Designing a minibinder against a DUF2203 domain-containing protein

The target is a DUF2203 domain-containing protein from Calditrichota.

Target sequence: MNYRHDKHFTIAEAIQSLYNHHSIIEKMQVLSQQLLSSGYDIRQHRSVPAKQTLPKEFTQLLDVIRKLESAGILVKDIEQGIVDFPHLRENGDEVYLCFKLGEELIQYWHSLDGGFISRQLLDQI

Starting binder sequence: MDEILRLFVKIMFNFPLDATDEEMDEEFKEEGSEIDSLKEAVEYLVDNFDFNSVEELVEYLKQ

Predicted structure:
């Protein structure tokens, strides 16, 4: 069986990993907001802004995203703080456990192709 | 290519963070802009931010 991801979390592992990385996810959102308030909107353009100095906050943002990805956590939306945890269902299907800043626990999942809007409560996983 | 360059291009050109190199190359070609590939996007960013080389950009991004 060829899976898209090398690392898969059990639900318990994802909850523990979320606890360990929650402040990093918050920092990611804060850095995005700081860049926006200084006039640097990283998520609104297909084209690069006209020549300007690359802010130090941008390298910090890349660092926190890399930390999350090195832990196996997939960043899906920087500004809203949406992350996914690859998971194997009992039937062998590869899916994403999904969390958004402001939620208390990992309560949702969706298919690899379904995205955030298609999330279902864990009781149907 | 260094993974930080891929991440940088994805953010600067608003690609999904899980986009493959092939997906990015295809999108660049379909847009019809002056940038036709991931490699050209990196070269553009090096010039746009006044770095002297791809290596200098990588060093900056990793600090």
């Amino acid at each position: 069986m060829n899976y898209r991801h090398d690392k898969h979390f059990t639900i318990a592992e994802a909850i523990q990993s979320l606890y360990n990385h929650h402040s990093i996810i918050e920092k990611m959102q804060v850095l995005s907001q700081q860049l926006l308030s200084s006039g640097y909107d990283i998520r609104q353009h297909r084209s690069v802004p006209a020549k300007q100095t690359l802010p130090k906050e941008f390298t910090q943002l890349l660092d926190v995203i890399r930390k999350l990805e090195s832990a196996g956590i997939l960043v899906k939306d920087i500004e809203q703080g949406i992350v996914d945890f690859p998971h194997l269902r009992e039937n062998g299907d590869e899916v994403y456990l999904c969390f958004k800043l402001g939620e208390e626990l990992i309560q949702y999942w969706h298919s690899l192709d379904g995205g955030f809007i298609s999330r279902q409560l864990l009781d149907q996983i | 290519m260094d993974e930080i360059l891929r991440l940088f291009v994805k953010i600067m050109f608003n690609f999904p963070l899980d986009a493959t190199d092939e997906e990015m190359d295809e999108e660049f070609k379909e847009e019809g802009s002056e940038i036709d590939s991931l490699k050209e996007a990196v070269e553009y960013l090096v010039d746009n931010f006044d770095f002297n080389s791809v290596e200098e950009l990588v060093e900056y991004l990793k600090q």

Every structure and outcome described here comes from computation, and none has been measured in an assay.

The first candidate carries D50R, and predicted affinity is essentially unchanged. Asp50, in a binder loop, only grazes the target's Lys51. Arginine lies against that lysine and hydrogen-bonds to its backbone, but binder Phe13 loses a backbone hydrogen bond to target Arg46, which may offset the gain. The starting design remains the parent sequence.

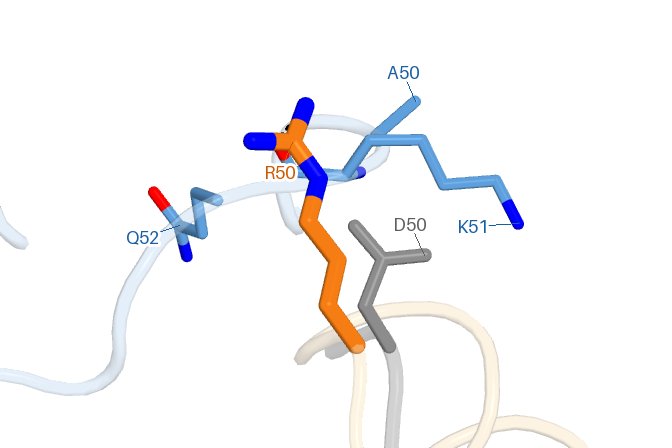
D50R is shown with target Ala50, Lys51 and Gln52, with the old side chain gray, the new one orange and target residues blue. Dashes in these pictures mark polar contacts in a single prediction; the description keeps to bonds found in a majority of the models.

With F13V/N14D, computed binding holds level. Phe13, in the binder's first helix, gives up its contacts with target Arg46 and Val48, and valine merely brushes Gln44. In the adjoining loop, Asn14 rests against target Arg43, whereas aspartate hardly reaches it despite the complementary charge. The original contacts seem dispensable in this parent, but the pair offers no advantage and is dropped.

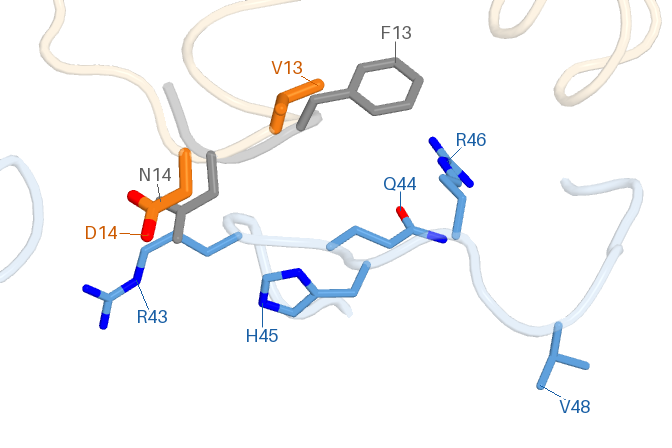
F13V/N14D is shown with target Arg43, Gln44, His45, Arg46 and Val48.

D50S leaves predicted affinity where it was. Serine makes no lasting contact with the target, but the aspartate it replaces scarcely meets target Lys51, so there is little to lose. The parent keeps Asp50.

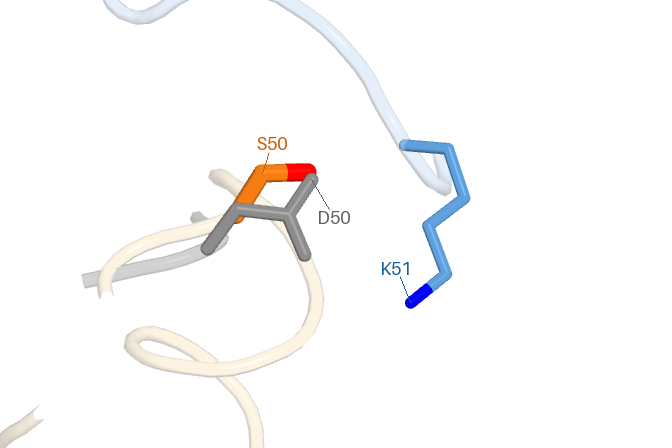
D50S is shown with target Lys51.

The next candidate combines F13M/L61Y, and computed binding goes down. Methionine lies against target Ile42 and Arg43 instead of Arg46 and Val48. In the binder's fourth helix, tyrosine keeps the contact Leu61 has with target Leu62 and adds Arg66. The binder also docks differently, so these contacts belong to a new arrangement that apparently fits less well. Neither substitution can be blamed alone, and both are discarded.

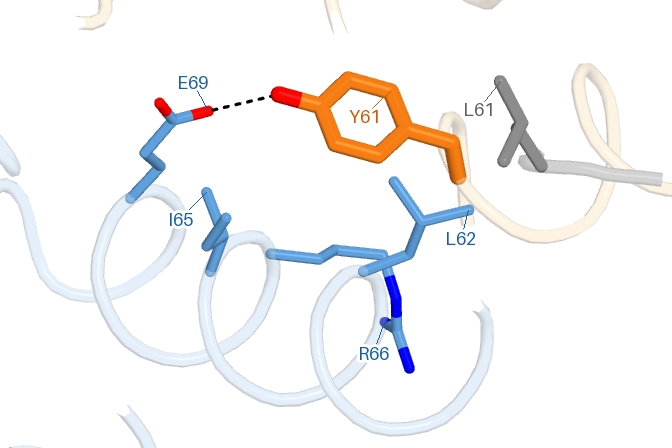
L61Y is shown with target Leu62, Ile65, Arg66 and Glu69, with the old binder overlaid on the new pose.

Predicted affinity rises with F8M. In the binder's first helix, both phenylalanine and methionine sit against the hydrophobic target residues Leu54 and Phe58, and the only contact lost is between binder Met12 and target Tyr40. The contacts alone do not explain the gain, though a flexible, unbranched side chain may settle into this patch more easily than a rigid ring. This candidate becomes the parent sequence.

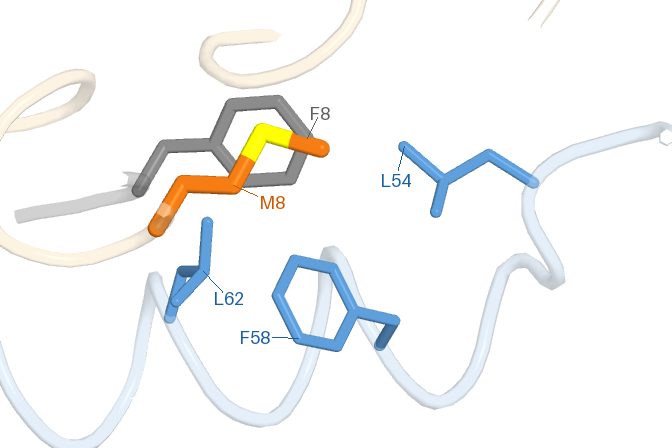
F8M is shown with target Leu54, Phe58 and Leu62.

For I11V/F49Y, computed binding goes up. The smaller valine in the first helix keeps target Phe58 and Ile78 and exchanges Ile42 for Leu62. Tyrosine in the third helix preserves the phenylalanine's contacts with target Gln52 and Leu54, adds Thr53 and Tyr40, and hydrogen-bonds to Tyr40, a plausible use of its new hydroxyl. Elsewhere, binder Leu7 reaches target Arg66, while binder Leu61 leaves target Leu62. Either substitution or both could be responsible, and they enter the parent together.

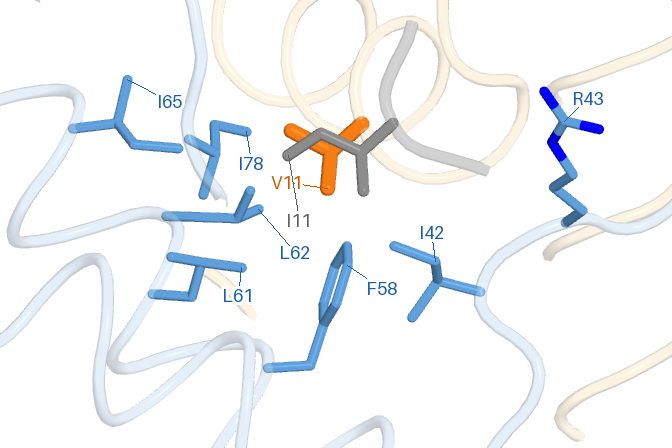
I11V is shown with target Ile42, Arg43, Phe58, Leu61, Leu62, Ile65 and Ile78.

D36K makes no appreciable difference to predicted affinity. Neither residue at this binder loop position has a persistent contact with the target, which probably explains why reversing the charge matters so little. The substitution is not kept.

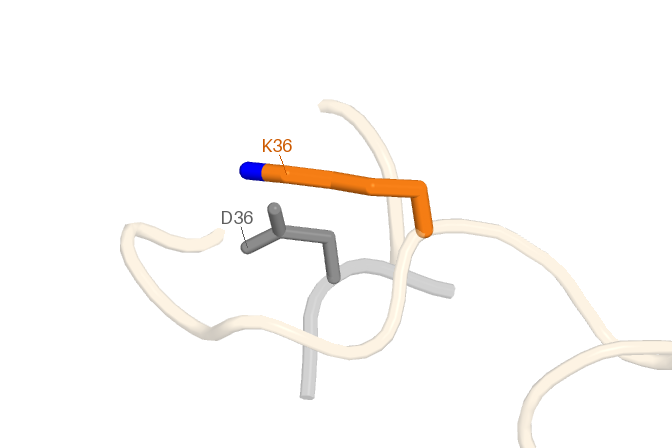
D36K is shown with no target residue close enough to be drawn.

With L17N/L45Y, predicted affinity falls sharply. Leu17, in a binder loop, rests on Val75 in a target strand. Asparagine keeps that contact, hydrogen-bonds to the Val75 backbone and reaches Glu69 and Leu74. Position 45, in the binder's third helix, goes from no steady contact to skimming target His45. Binder Glu23 gains a salt bridge to target Arg4, but binder Met8 loses target Leu54. Placing a polar amide among hydrophobic groups may be costly, or the bulky tyrosine may disturb the binder's own packing. The pair is rejected, a reminder that more contacts need not make a better interface.

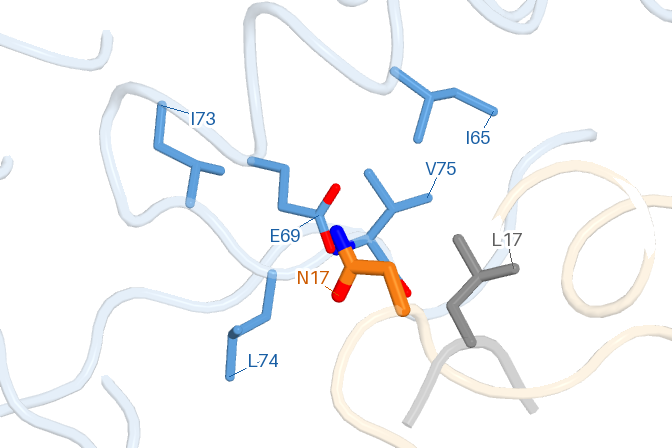
L17N is shown with target Ile65, Glu69, Ile73, Leu74 and Val75.

N48K raises predicted affinity. Asn48, in the binder's third helix, meets the target only through a hydrogen bond between its backbone and that of Gln52. Lysine retains this bond, lies along target His45 and Gln52, and adds hydrogen bonds to Gln52 and to the backbones of His45 and Val48. Its length probably lets the amino group reach acceptors that asparagine cannot. Lys48 joins the parent sequence.

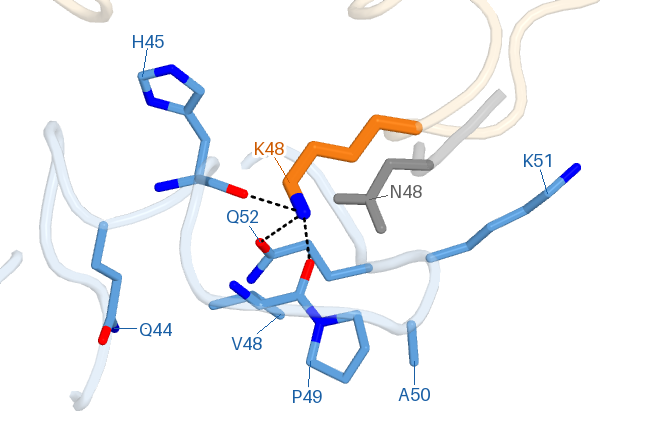
N48K is shown with target Gln44, His45, Val48, Pro49, Ala50, Lys51 and Gln52.

Computed binding stays about the same with D50N. In the current parent, Asp50 forms a salt bridge with target Lys51, and neutral asparagine keeps the contact without the charge pairing. Binder Met12 and Phe13 pick up target Gln44, while other links disappear, including the salt bridge from binder Glu31 to target Arg46. As with arginine and serine, the identity of position 50 seems to matter little, and aspartate stays.

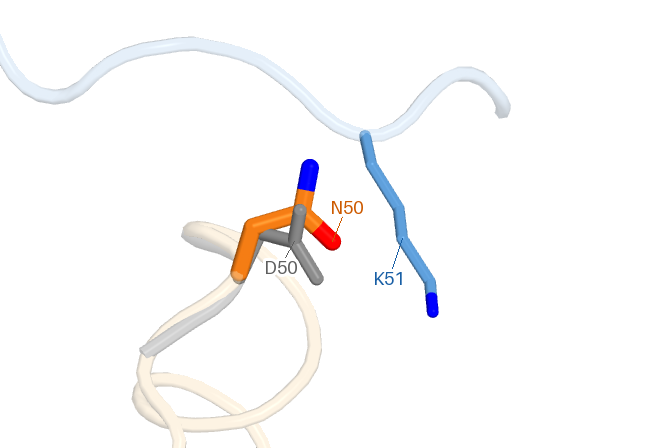
D50N is shown with target Lys51.

The D18E candidate matches the parent in predicted affinity. Asp18, in a binder loop, forms a salt bridge and a backbone hydrogen bond with target Arg4 and touches His5. The longer glutamate pairs with target Lys76 instead. Elsewhere, binder Gln63 gains a hydrogen bond to target Lys56, and binder Asp50 loses its packing against Lys51. One basic partner appears to serve as well as another, and Asp18 is retained.

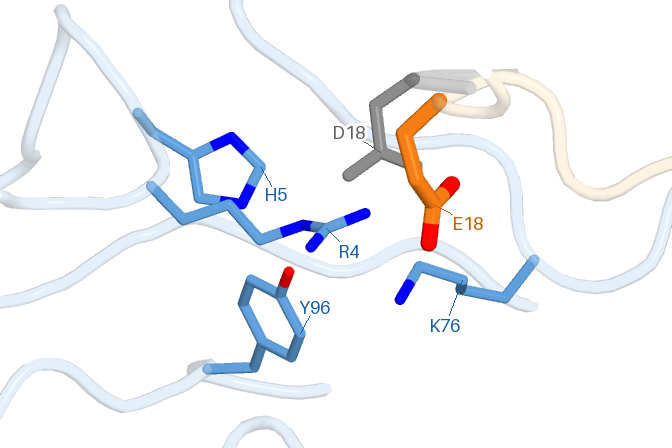
D18E is shown with target Arg4, His5, Lys76 and Tyr96.

V11E/D47H sends computed binding steeply down. Val11 sits among target Phe58, Leu62 and Ile78. Glutamate keeps Phe58, touches Ile42 and forms a salt bridge with Arg43, but it loses Leu62 and Ile78 and approaches the like-charged Glu79. In the third helix, histidine still touches target Lys51 but lacks the salt bridge made by Asp47. Binder Asn14 and Asp18 lose interactions too. A charge in a hydrophobic site is a likely cause, although the two substitutions are not separated. Neither is carried forward.

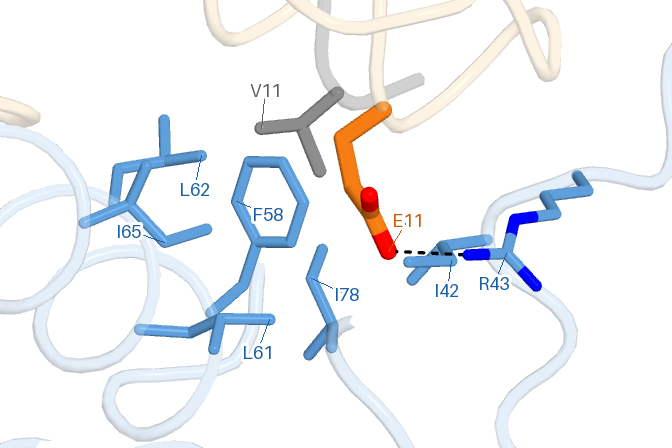
V11E is shown with target Ile42, Arg43, Phe58, Leu61, Leu62, Ile65 and Ile78.

I4F has no real effect on predicted affinity. Near the start of the binder's first helix, phenylalanine keeps the isoleucine's contacts with target Leu62 and Arg66 and adds Asp63. Binder Glu3 also reaches Arg66, but binder Tyr44 and Lys48 lose their hold on target His45. There seems to be room for a ring here but no net benefit, so the parent keeps Ile4.

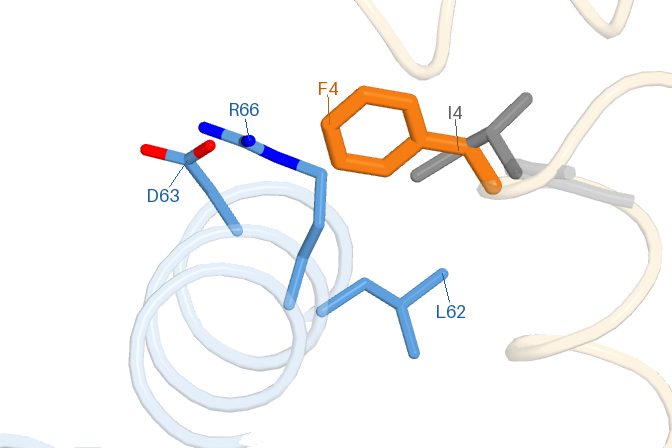
I4F is shown with target Leu62, Asp63 and Arg66.

Predicted affinity falls with L7F. Leu7, in the first helix, lies against Leu62, Ile65 and Arg66 on a target helix. Phenylalanine trades Arg66 for Phe58, Leu61 and Ile78, and the binder shifts position, pulling its Ile4 off target Arg66 and its Met8 off target Leu54 and Leu62. The ring probably gains its contacts at the expense of its neighbors' fit. Leu7 remains.

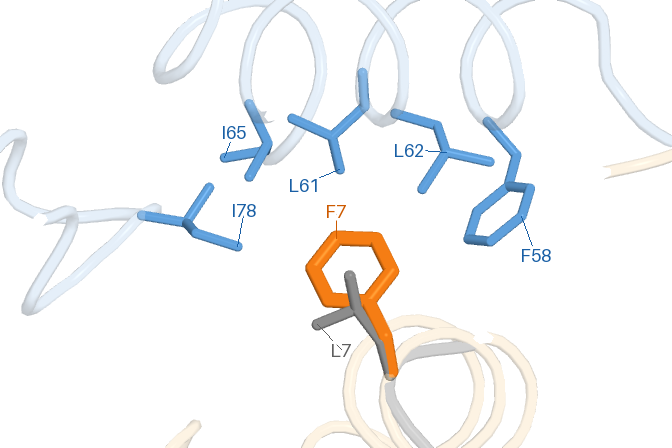
L7F is shown with target Phe58, Leu61, Leu62, Ile65 and Ile78, with the old binder overlaid on the new pose.

M8F restores the starting residue, and computed binding goes down by a large margin. Both side chains touch target Leu54, Phe58 and Leu62, but with phenylalanine, binder Val11 and Asn14 lose their hydrogen bonds to target Arg43, and binder Asp18 leaves His5. The rigid ring may keep the helix from seating properly. This agrees with the earlier F8M result, and Met8 stays.

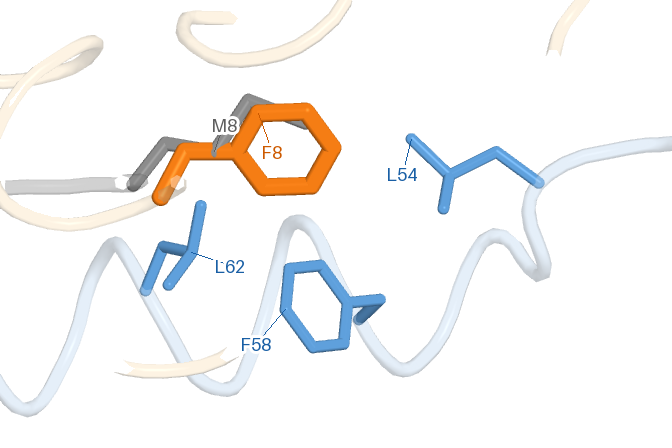
M8F is shown with target Leu54, Phe58 and Leu62.

For V11I/L57A, predicted affinity falls. Isoleucine regains target Ile42 but loses Leu62 and the backbone hydrogen bond to Arg43. In the fourth helix, alanine removes the slight contact Leu57 has with target Leu54. Binder Met8 slips off target Leu54 and Leu62, while binder Leu61 moves onto Phe58 and Leu62. Crowding at position 11 would fit the earlier I11V/F49Y result, but weaker packing within the binder from Ala57 is also possible. The pair is dropped.

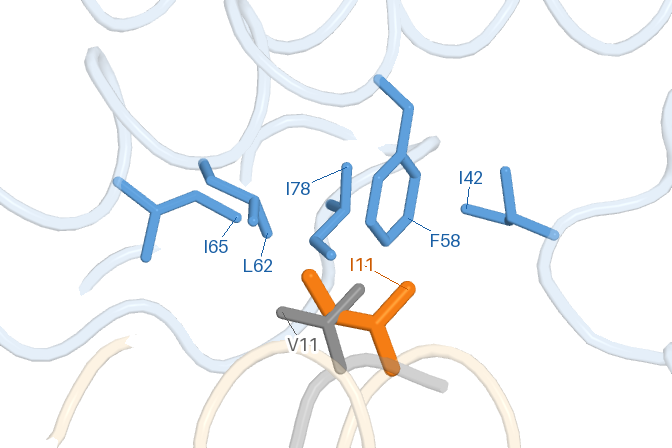
V11I is shown with target Ile42, Phe58, Leu62, Ile65 and Ile78.

The best design is therefore the parent sequence carrying F8M/I11V/N48K/F49Y. Its predicted affinity is far above that of the starting design, and its interface is modelled with confidence.

Final binder sequence: MDEILRLMVKVMFNFPLDATDEEMDEEFKEEGSEIDSLKEAVEYLVDKYDFNSVEELVEYLKQ

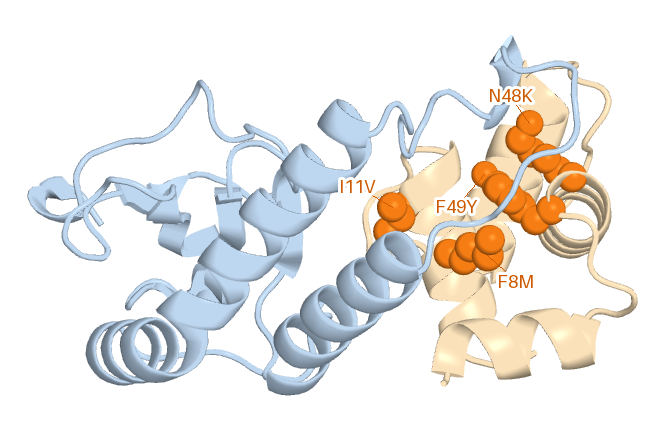
The whole final complex is shown with the target pale blue, the binder pale orange and the side chains that differ from the start as orange spheres.

The predictions favor a binder whose first helix lays moderately sized, nonaromatic hydrophobic side chains across target Leu54, Phe58, Leu62, Ile65 and Ile78. Flexible methionine at binder position 8 has the clearest support, and leucine is preferred to phenylalanine at 7. Valine at 11 and leucine at 17 belong to the best design, although both positions are only varied alongside others. Position 4 accepts isoleucine or phenylalanine.

Beside this patch, the predictions favor long side chains that can hydrogen-bond to the target. Binder Lys48 reaches Gln52 and the backbones of His45 and Val48, and binder Tyr49, introduced together with Val11, bonds to Tyr40. Acidic binder residues pair with target Arg4, Arg46 and Lys51, but the substitutions tried at 18 and 50 make little difference. The things to avoid are phenylalanine at 7 or 8, probably charged or polar groups at 11 and 17, and new contacts that come at the cost of the first helix's close fit.